User: Which surface of the target, a DUF4169 family protein from Vibrio, does this antibody Fv cover, and how? These are the starting sequences.
Target: MPKDRNLVNFSEEYELNNRLKRNNKRQTEENRQKLKNIGDKAKKQLNKTRLTHEELDNAIERNQDKLD
Starting binder: VH: QVQLLESGGKLVKPGGSLRLSCAASGFTFSEYLMIWIRQAPGKGLEWISYITEDDFIIIYADSLMGRFTISRDNAKNSLYLQMNSLRTEDTAVYYCARGKPVESSKGKGRVVPGHWGQGTLVTVSS VL: DIVMTQSPLSLPVTPGEPASISCRSSQSLVDSKGVNYLEWYLQKPGQSPQLLIYLASNRESGVPDRFSGSGSGTDFTLKISRVEAEDAGVYYCMQSLSSEMTFGGGTKVEIK

In silico complex, binder last:
């Protein structure tokens, strides 16, 4: 499918940093790990193995207090 | 046995507000993604929103333009839909549904509407 | 939005006869693993919808085996091998590939 670029690659540091920057969060290794944890919970609740950028941004928006 | 009972539907004027409730019983409510779907009279089904188990993810249909807010109270086994700035085109039967994670032999699907409540009618008219 | 198109709009059927309902999506619903993100619902007169088929071909618990789903990608079919009076109602397909789920317009099955 031509939509793979809409999916988050959690192994790519720059993708995690882009999401942190977009949400005005510090681009630290600690925050990148917390973001991976947010992603894991979202995947479980949505029954998915990968998330779209929109899905991850929605999860970040509702969990801003978990990121520095 | 799974039961979902919507309430709060009534006649309201355009521009008004209304809060719908969905009371759940017969299952562990806090373990399920919950969904609102509506059906205008004589029309088909339209998904509105879902909310995951602990409010971690909330998604709305783009067409609602921020007028509706989904919420849940797991201690009361209840799902809610706050509707503001109501329009005549919001007239519909509103259903709540329990999310069902689906899977086939080839892999996982998403979470889809499984068990549905009876619906509650909202009429928006002058 | 992914547009779901059903045909026919209305389907009168004699009891005991087969019925076939078509659903076409504006985008492919199959992923790289071969999973088809397509559901079928039945809304009987005066009732709320009920899940019949998930992921194109999997019957929900309690659904009689006269119901079968097939298809892949953009073209899907629901078949009822021998229609019974209780099968009357409106059948909807729904895509679940997107977070914003969308339904087809419905096919009304009437028993003659």
């Amino acid at each position: 499918m031509p939509k793979d670029r809409n999916l988050v690659n959690f192994s790519e540091e720059y993708e995690l940093n882009n999401r942190l920057k977009r949400n005005n969060k510090r681009q630290t290794e600690e925050n990148r790990q917390k973001l991976k944890n947010i992603g894991d919970k979202a995947k479980k609740q949505l029954n998915k193995t990968r998330l779209t950028h929109e899905e991850l941004d929605n999860a970040i928006e509702r969990n801003q207090d978990k990121l520095d | 046995q799974v039961q979902l009972l919507e309430s709060g539907g009534k006649l309201v004027k355009p521009g008004g507000s209304l809060r719908l409730s969905c009371a759940a019983s017969g299952f562990t409510f806090s373990e399920y993604l919950m969904i609102w779907i509506r059906q205008a009279p004589g029309k088909g089904l339209e998904w509105i929103s879902y909310i995951t188990e602990d409010d971690f993810i909330i998604i709305y249909a783009d067409s609602l333009m921020g007028r509706f807010t989904i919420s849940r109270d797991n201690a009361k086994n209840s799902l809610y839909l706050q509707m503001n700035s109501l329009r005549t085109e919001d007239t519909a039967v509103y259903y709540c549904a329990r999310g069902k994670p689906v899977e086939s032999s080839k892999g996982k699907g998403r979470v889809v509407p499984g068990h549905w409540g009876q619906g509650t009618l909202v009429t928006v008219s002058s | 939005d992914i547009v779901m198109t059903q045909s026919p709009l209305s389907l009168p059927v004699t009891p005991g006869e087969p019925a076939s309902i078509s659903c076409r999506s504006s985008q492919s619903l199959v992923d790289s693993k071969g999973v088809n993100y397509l559901e079928w619902y039945l809304q009987k007169p005066g009732q709320s919808p009920q899940l019949l088929i998930y992921l194109a071909s999997n019957r929900e618990s309690g659904v009689p085996d006269r119901f079968s789903g097939s298809g892949s990608g953009t073209d899907f079919t629901l078949k009822i091998s021998r229609v019974e009076a209780e099968d009357a109602g409106v059948y909807y397909c729904m895509q679940s590939l997107s977070s914003e789920m969308t339904f087809g317009g419905g096919t009304k099955v009437e028993i003659k």

Expert: It covers one face of two helices and the loop between them. The heavy chain does most of the work. Its second CDR loop lies along target residues 38 to 46 and reaches the second helix around Asn58, Ala59, Arg62 and Asn63. Its third CDR loop sits over the connecting loop at Asn47 and Lys48. The light chain adds a hydrogen bond from L:Ser99 to the target's Glu55. This surface mixes many lysines with small greasy patches such as Ala42, Leu46 and Ala59. Binder residues are numbered straight along each chain. The structures are modelled, and whether a change helps or hurts binding is a computed judgement from how a structure prediction model rated the interface; nothing here was measured.

User: Start with H:F56T, in the second heavy-chain CDR. How does that mutant do?

Expert: It is predicted to bind much more weakly, so the working design stays as it was. H:Phe56 packs against the target's Ile38, Lys41, Ala42, Gln45 and Asn63, touching both helices. With threonine there, the model finds no placement it trusts, so no new contacts can be read. A likely reason is size: threonine is too small to fill the space of an aromatic ring.

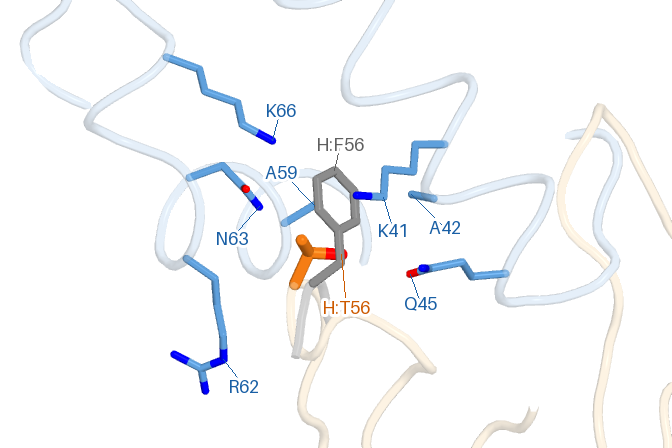
Close-up of H:F56T, with the old side chain in gray, the new one in orange and target residues including Lys41, Ala42, Gln45 and Asn63 in blue. The close-ups each come from a single predicted structure, whose polar contacts are dashed; the text counts only contacts that most of the models share.

User: What about H:D54Q, two positions earlier in the same loop?

Expert: This mutant falls far behind in the prediction and is not carried forward. H:Asp54 forms a salt bridge with the target's Lys41 and a hydrogen bond to its Gln45. Glutamine is polar and could still hydrogen bond, but it has no charge. Losing the charge partner for Lys41 probably matters most, though the mutant's own placement is too uncertain to show what replaces it.

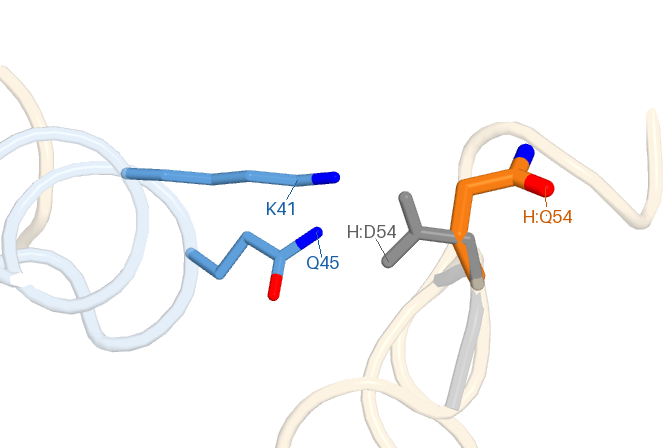
Close-up of H:D54Q with the target's Lys41 and Gln45.

User: Now two substitutions together: H:F56A and H:R110H, the second in the third heavy-chain CDR.

Expert: The pair is predicted to bind much more weakly, and the working design is unchanged. H:Phe56 has the broad packing described above, while H:Arg110 packs on the target's Lys48 despite their like charges. Neither new residue has a dependable position in the model. Alanine removes nearly all the bulk at 56, which may explain the drop, but the pair cannot show how much H:R110H contributes.

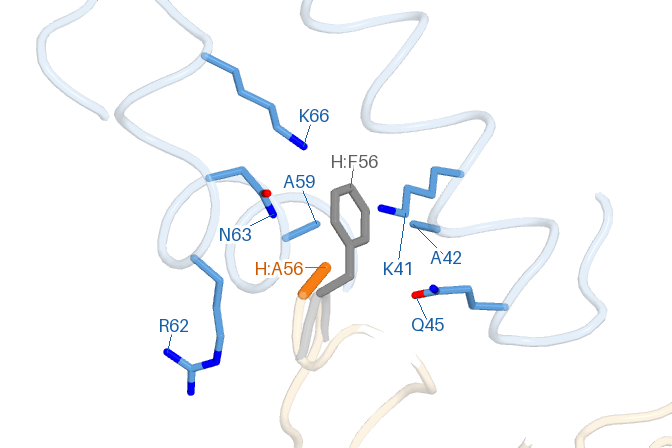
Close-up of H:F56A, from the mutant that also carries H:R110H, with target residues including Lys41, Ala42, Gln45 and Asn63.

User: And H:F56L combined with H:G109F?

Expert: That double mutant also comes out far behind, so it is set aside. Leucine keeps position 56 greasy but gives up the aromatic ring that lies across the two target helices. At 109, the glycine's backbone hydrogen bonds to the target's Asn47, and phenylalanine brings a large side chain into that spot. Either change could upset the fit, and the prediction does not separate them.

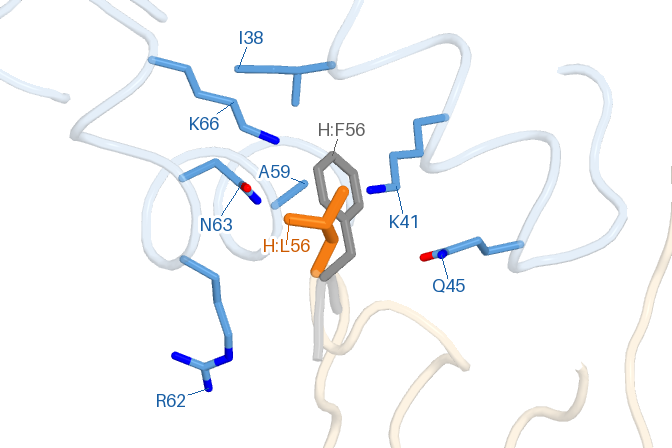
Close-up of H:F56L, from the mutant that also carries H:G109F, with target residues including Ile38, Lys41, Gln45 and Asn63.

User: Try H:Y50I, at the start of the second heavy-chain CDR.

Expert: The prediction puts it level with the working design, which is therefore kept. H:Tyr50 packs on the target's Leu46; isoleucine only grazes it, and H:Ile59 loses its packing on the target's Asn58. Since these losses carry no visible cost, the tyrosine ring is probably not essential here.

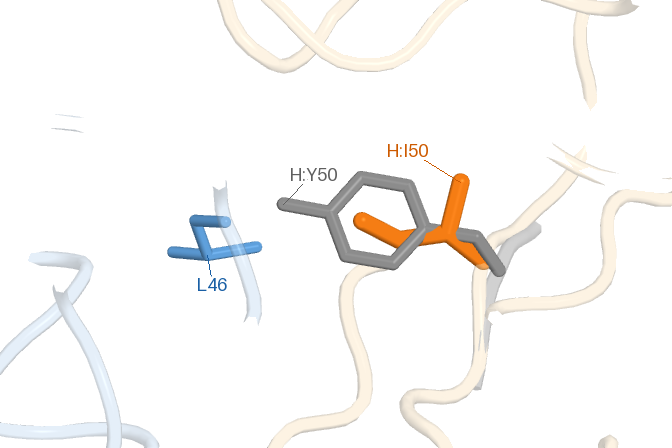
Close-up of H:Y50I with the target's Leu46.

User: Back to position 54, this time with H:D54G.

Expert: Predicted binding is much weaker again, and the working design stands. Glycine has no side chain to replace either the salt bridge to the target's Lys41 or the hydrogen bond to its Gln45. As with glutamine, the negative charge is gone and the model gives no reliable placement, which fits the idea that this charge matters.

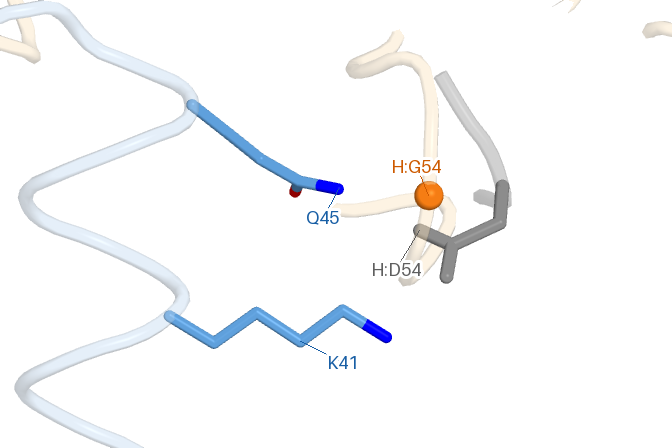
Close-up of H:D54G with the target's Lys41 and Gln45.

User: What does H:T52M do, in the same loop?

Expert: It lands far behind in the prediction and is dropped. H:Thr52 both hydrogen bonds to and packs on the target's Gln45. Methionine is longer and greasy, and cannot offer the hydroxyl group. Losing that polar partner for Gln45 is a plausible cause, although the mutant's interface is too poorly defined to check.

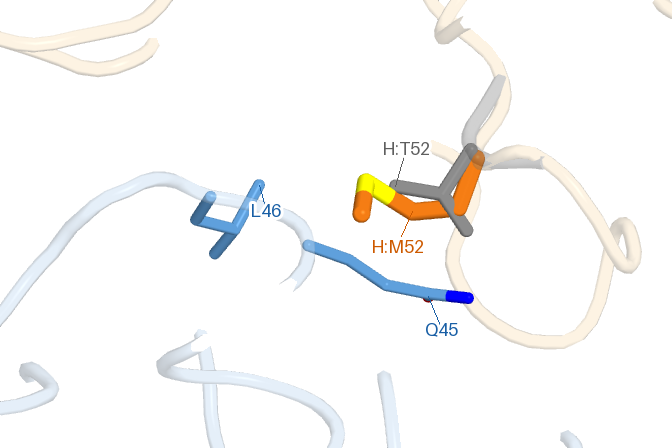
Close-up of H:T52M with the target's Gln45 and Leu46.

User: Turn to the light chain: L:L97P, in its third CDR.

Expert: This mutant is predicted to bind more tightly and becomes the working design. L:Leu97 merely grazes the target's Met1, whereas proline packs on it, and L:Tyr37 now packs there too. In exchange, the model loses the backbone hydrogen bond from H:Gly109 to the target's Asn47 and the one from L:Ser99 to its Glu55. The extra greasy contact with Met1 may outweigh those losses.

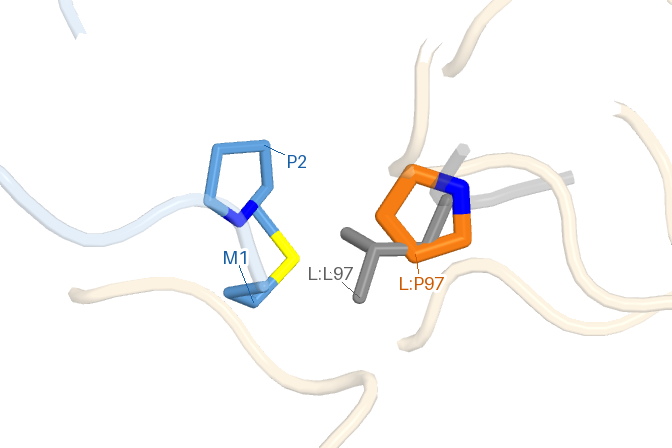
Close-up of L:L97P with the target's Met1 and Pro2.

User: On that new background, what about H:I57Q?

Expert: It is predicted to bind much more weakly, so the design with L:Pro97 remains the one to beat. H:Ile57 packs on the target's Ala42 and Leu46, a greasy patch on the first helix. Glutamine is polar and a poor match for such a patch, which probably accounts for the fall; the model has no trusted position for it.

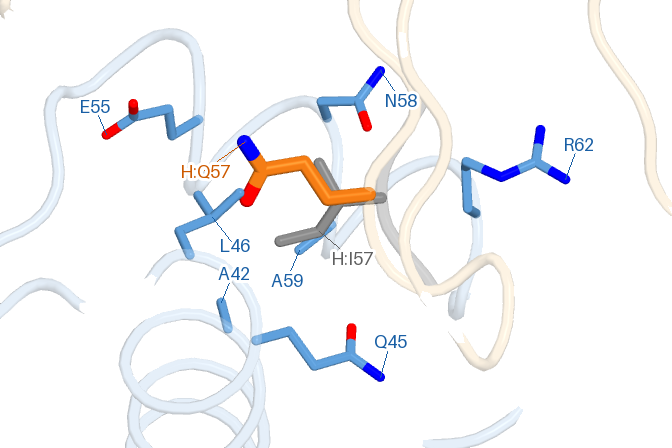
Close-up of H:I57Q with target residues including Ala42, Leu46, Asn58 and Ala59.

User: Next, H:E53Q in the second heavy-chain CDR with H:E103S in the third.

Expert: The pair comes out ahead in the prediction, and both substitutions are carried forward. H:Glu53 packs on the target's Gln45, and glutamine, similar in size but uncharged, does the same. H:Glu103 has no steady contact with the target, while serine just reaches its Asn47. These small differences don't really explain the gain, and it cannot be assigned to either substitution.

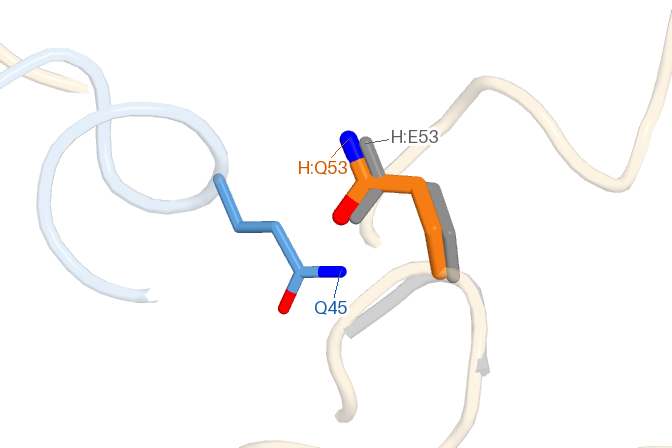
Close-up of H:E53Q, from the mutant that also carries H:E103S, with the target's Gln45.

User: What happens with H:L33W, in the first heavy-chain CDR, plus H:Y50E?

Expert: Together they are predicted to bind much more weakly, and the working design holds. H:Leu33 lightly touches the target's Gln45 and Leu46, and H:Tyr50 packs on Leu46. Glutamate puts a charge beside that greasy leucine, a likely problem, but tryptophan's added bulk could be equally to blame. Neither new side chain is placed with confidence.

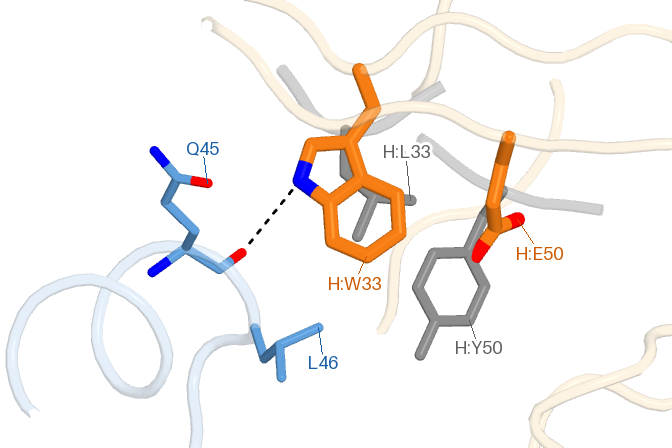
Close-up of H:L33W and H:Y50E with the target's Gln45 and Leu46.

User: And H:I57H together with H:R110Y?

Expert: That combination drops far behind in the prediction and is not kept. H:Ile57 now packs on the target's Ala42, Leu46 and Ala59, and H:Arg110 packs on Lys48 while its backbone hydrogen bonds to Asn47. Histidine, like glutamine before it, is more polar than this greasy pocket seems to suit. The change at 110 may also contribute, and the modelled interface is too unsure to tell.

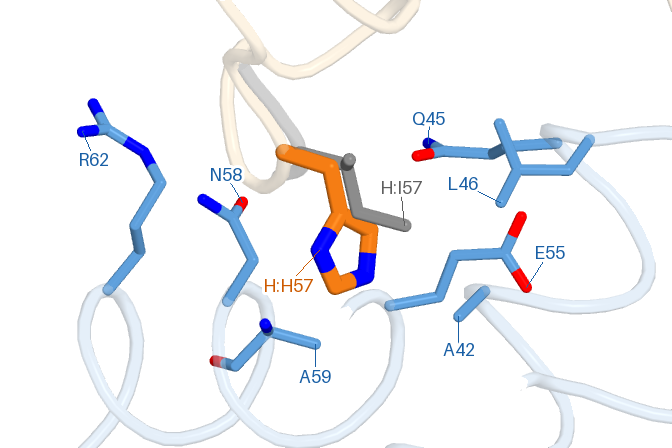
Close-up of H:I57H, from the mutant that also carries H:R110Y, with target residues including Ala42, Leu46, Asn58 and Ala59.

User: Consider H:P101K and H:G114A, both in the third heavy-chain CDR.

Expert: Predicted binding is tighter, so this mutant becomes the working design. H:Pro101 packs on the target's Asn47; lysine still does, and its side chain also hydrogen bonds to the backbone of the target's Lys44. Around it, H:Ser103 gains a hydrogen bond to Asn47, H:Lys108 gains one to Thr49, and the backbones of H:Arg110 and Asn47 pair up. H:Gly114 makes no steady contact with the target, before or after becoming alanine. The added hydrogen bonds fit the gain, though the two substitutions were not tested apart.

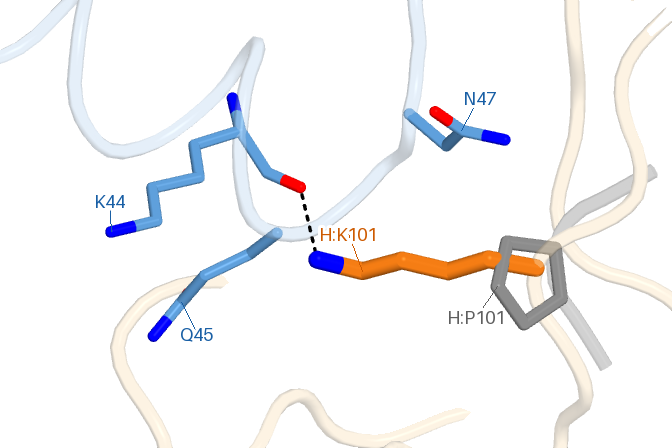
Close-up of H:P101K, from the mutant that also carries H:G114A, with the target's Lys44, Gln45 and Asn47.

User: Then H:D55G with L:S32D, the latter in the first light-chain CDR?

Expert: This mutant is predicted to bind more weakly, a clear step down though not a collapse, and it is left out. The backbone of H:Asp55 hydrogen bonds to the target's Arg62; with glycine, only a slight touch remains. L:Ser32 has no steady contact with the target, and neither does aspartate. Elsewhere, L:Ser99 loses its hydrogen bond to the target's Thr52, and L:Glu100 comes near Glu54, which carries the same charge. Fewer hydrogen bonds may explain the result, but the two substitutions cannot be separated.

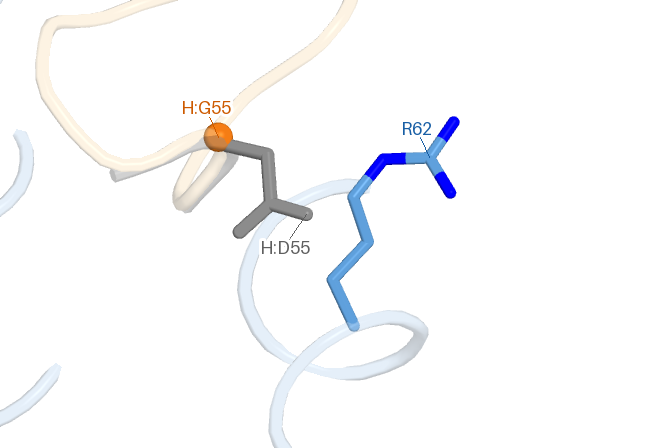
Close-up of H:D55G, from the mutant that also carries L:S32D, with the target's Arg62.

User: What about H:D54P with L:L29F, in the first light-chain CDR?

Expert: The pair is predicted to bind much more weakly, so the working design stays. Proline cannot supply the charge that H:Asp54 offers the target's Lys41, nor the hydrogen bond to Gln45. L:Leu29 only brushes the target's Met1, so the loss at 54 looks the likelier cause, but phenylalanine's part is untested on its own.

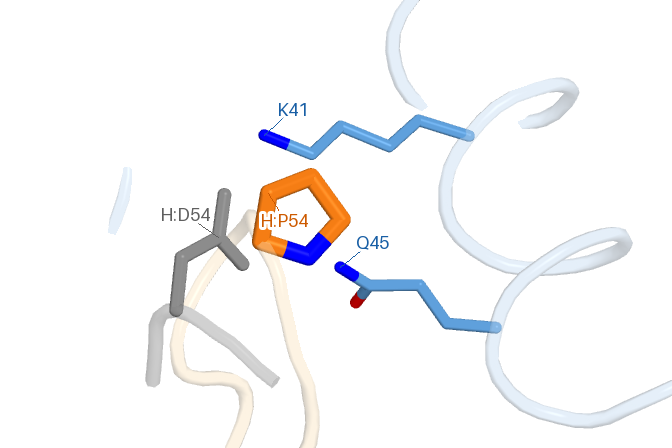
Close-up of H:D54P, from the mutant that also carries L:L29F, with the target's Lys41 and Gln45.

User: Which design is best overall?

Expert: The best is the mutant that took on H:P101K and H:G114A, which also carries L:L97P, H:E53Q and H:E103S. It is predicted to bind far more tightly than the starting design, with moderate confidence in its modelled interface.
Final design: VH: QVQLLESGGKLVKPGGSLRLSCAASGFTFSEYLMIWIRQAPGKGLEWISYITQDDFIIIYADSLMGRFTISRDNAKNSLYLQMNSLRTEDTAVYYCARGKKVSSSKGKGRVVPAHWGQGTLVTVSS VL: DIVMTQSPLSLPVTPGEPASISCRSSQSLVDSKGVNYLEWYLQKPGQSPQLLIYLASNRESGVPDRFSGSGSGTDFTLKISRVEAEDAGVYYCMQSPSSEMTFGGGTKVEIK

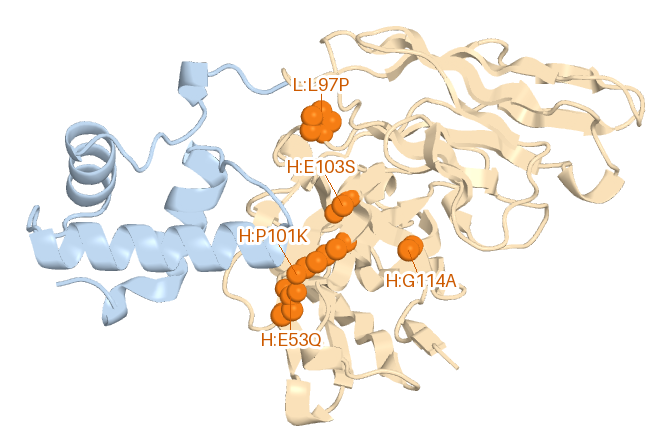
The whole final complex, with the target in pale blue, the binder in pale orange and the side chains that differ from the start as orange spheres.

User: So what does this target want from a binder?

Expert: The predictions favor a second heavy-chain CDR that matches the first helix closely. At position 54 they favor aspartate, whose negative charge meets the target's Lys41; glutamine, glycine and proline all fare much worse, the last alongside another change. At 56 they favor a large aromatic side chain across both helices. Threonine fails alone, while alanine and leucine fail in pairs. At 57 a greasy side chain suits Ala42, Leu46 and Ala59, and polar ones are best avoided: glutamine fails alone, histidine in a pair. At 52, threonine suits Gln45 and methionine does not.

Position 50 is more forgiving, since isoleucine matches tyrosine, but glutamate there is a risk, having failed alongside H:L33W. Uncharged glutamine is acceptable at 53. Keeping H:Asp55 looks prudent, though its replacement was only tried with a light-chain change.

Over the connecting loop, the predictions favor side chains that can hydrogen bond, such as lysine at 101, serine at 103 and lysine at 108, with the doubt that the first two arrived in pairs. On the light chain, proline at 97 and tyrosine at 37 offer the target's Met1 a greasy surface. Above all, avoid trading away the charge at 54, the ring at 56 or the greasy contact at 57.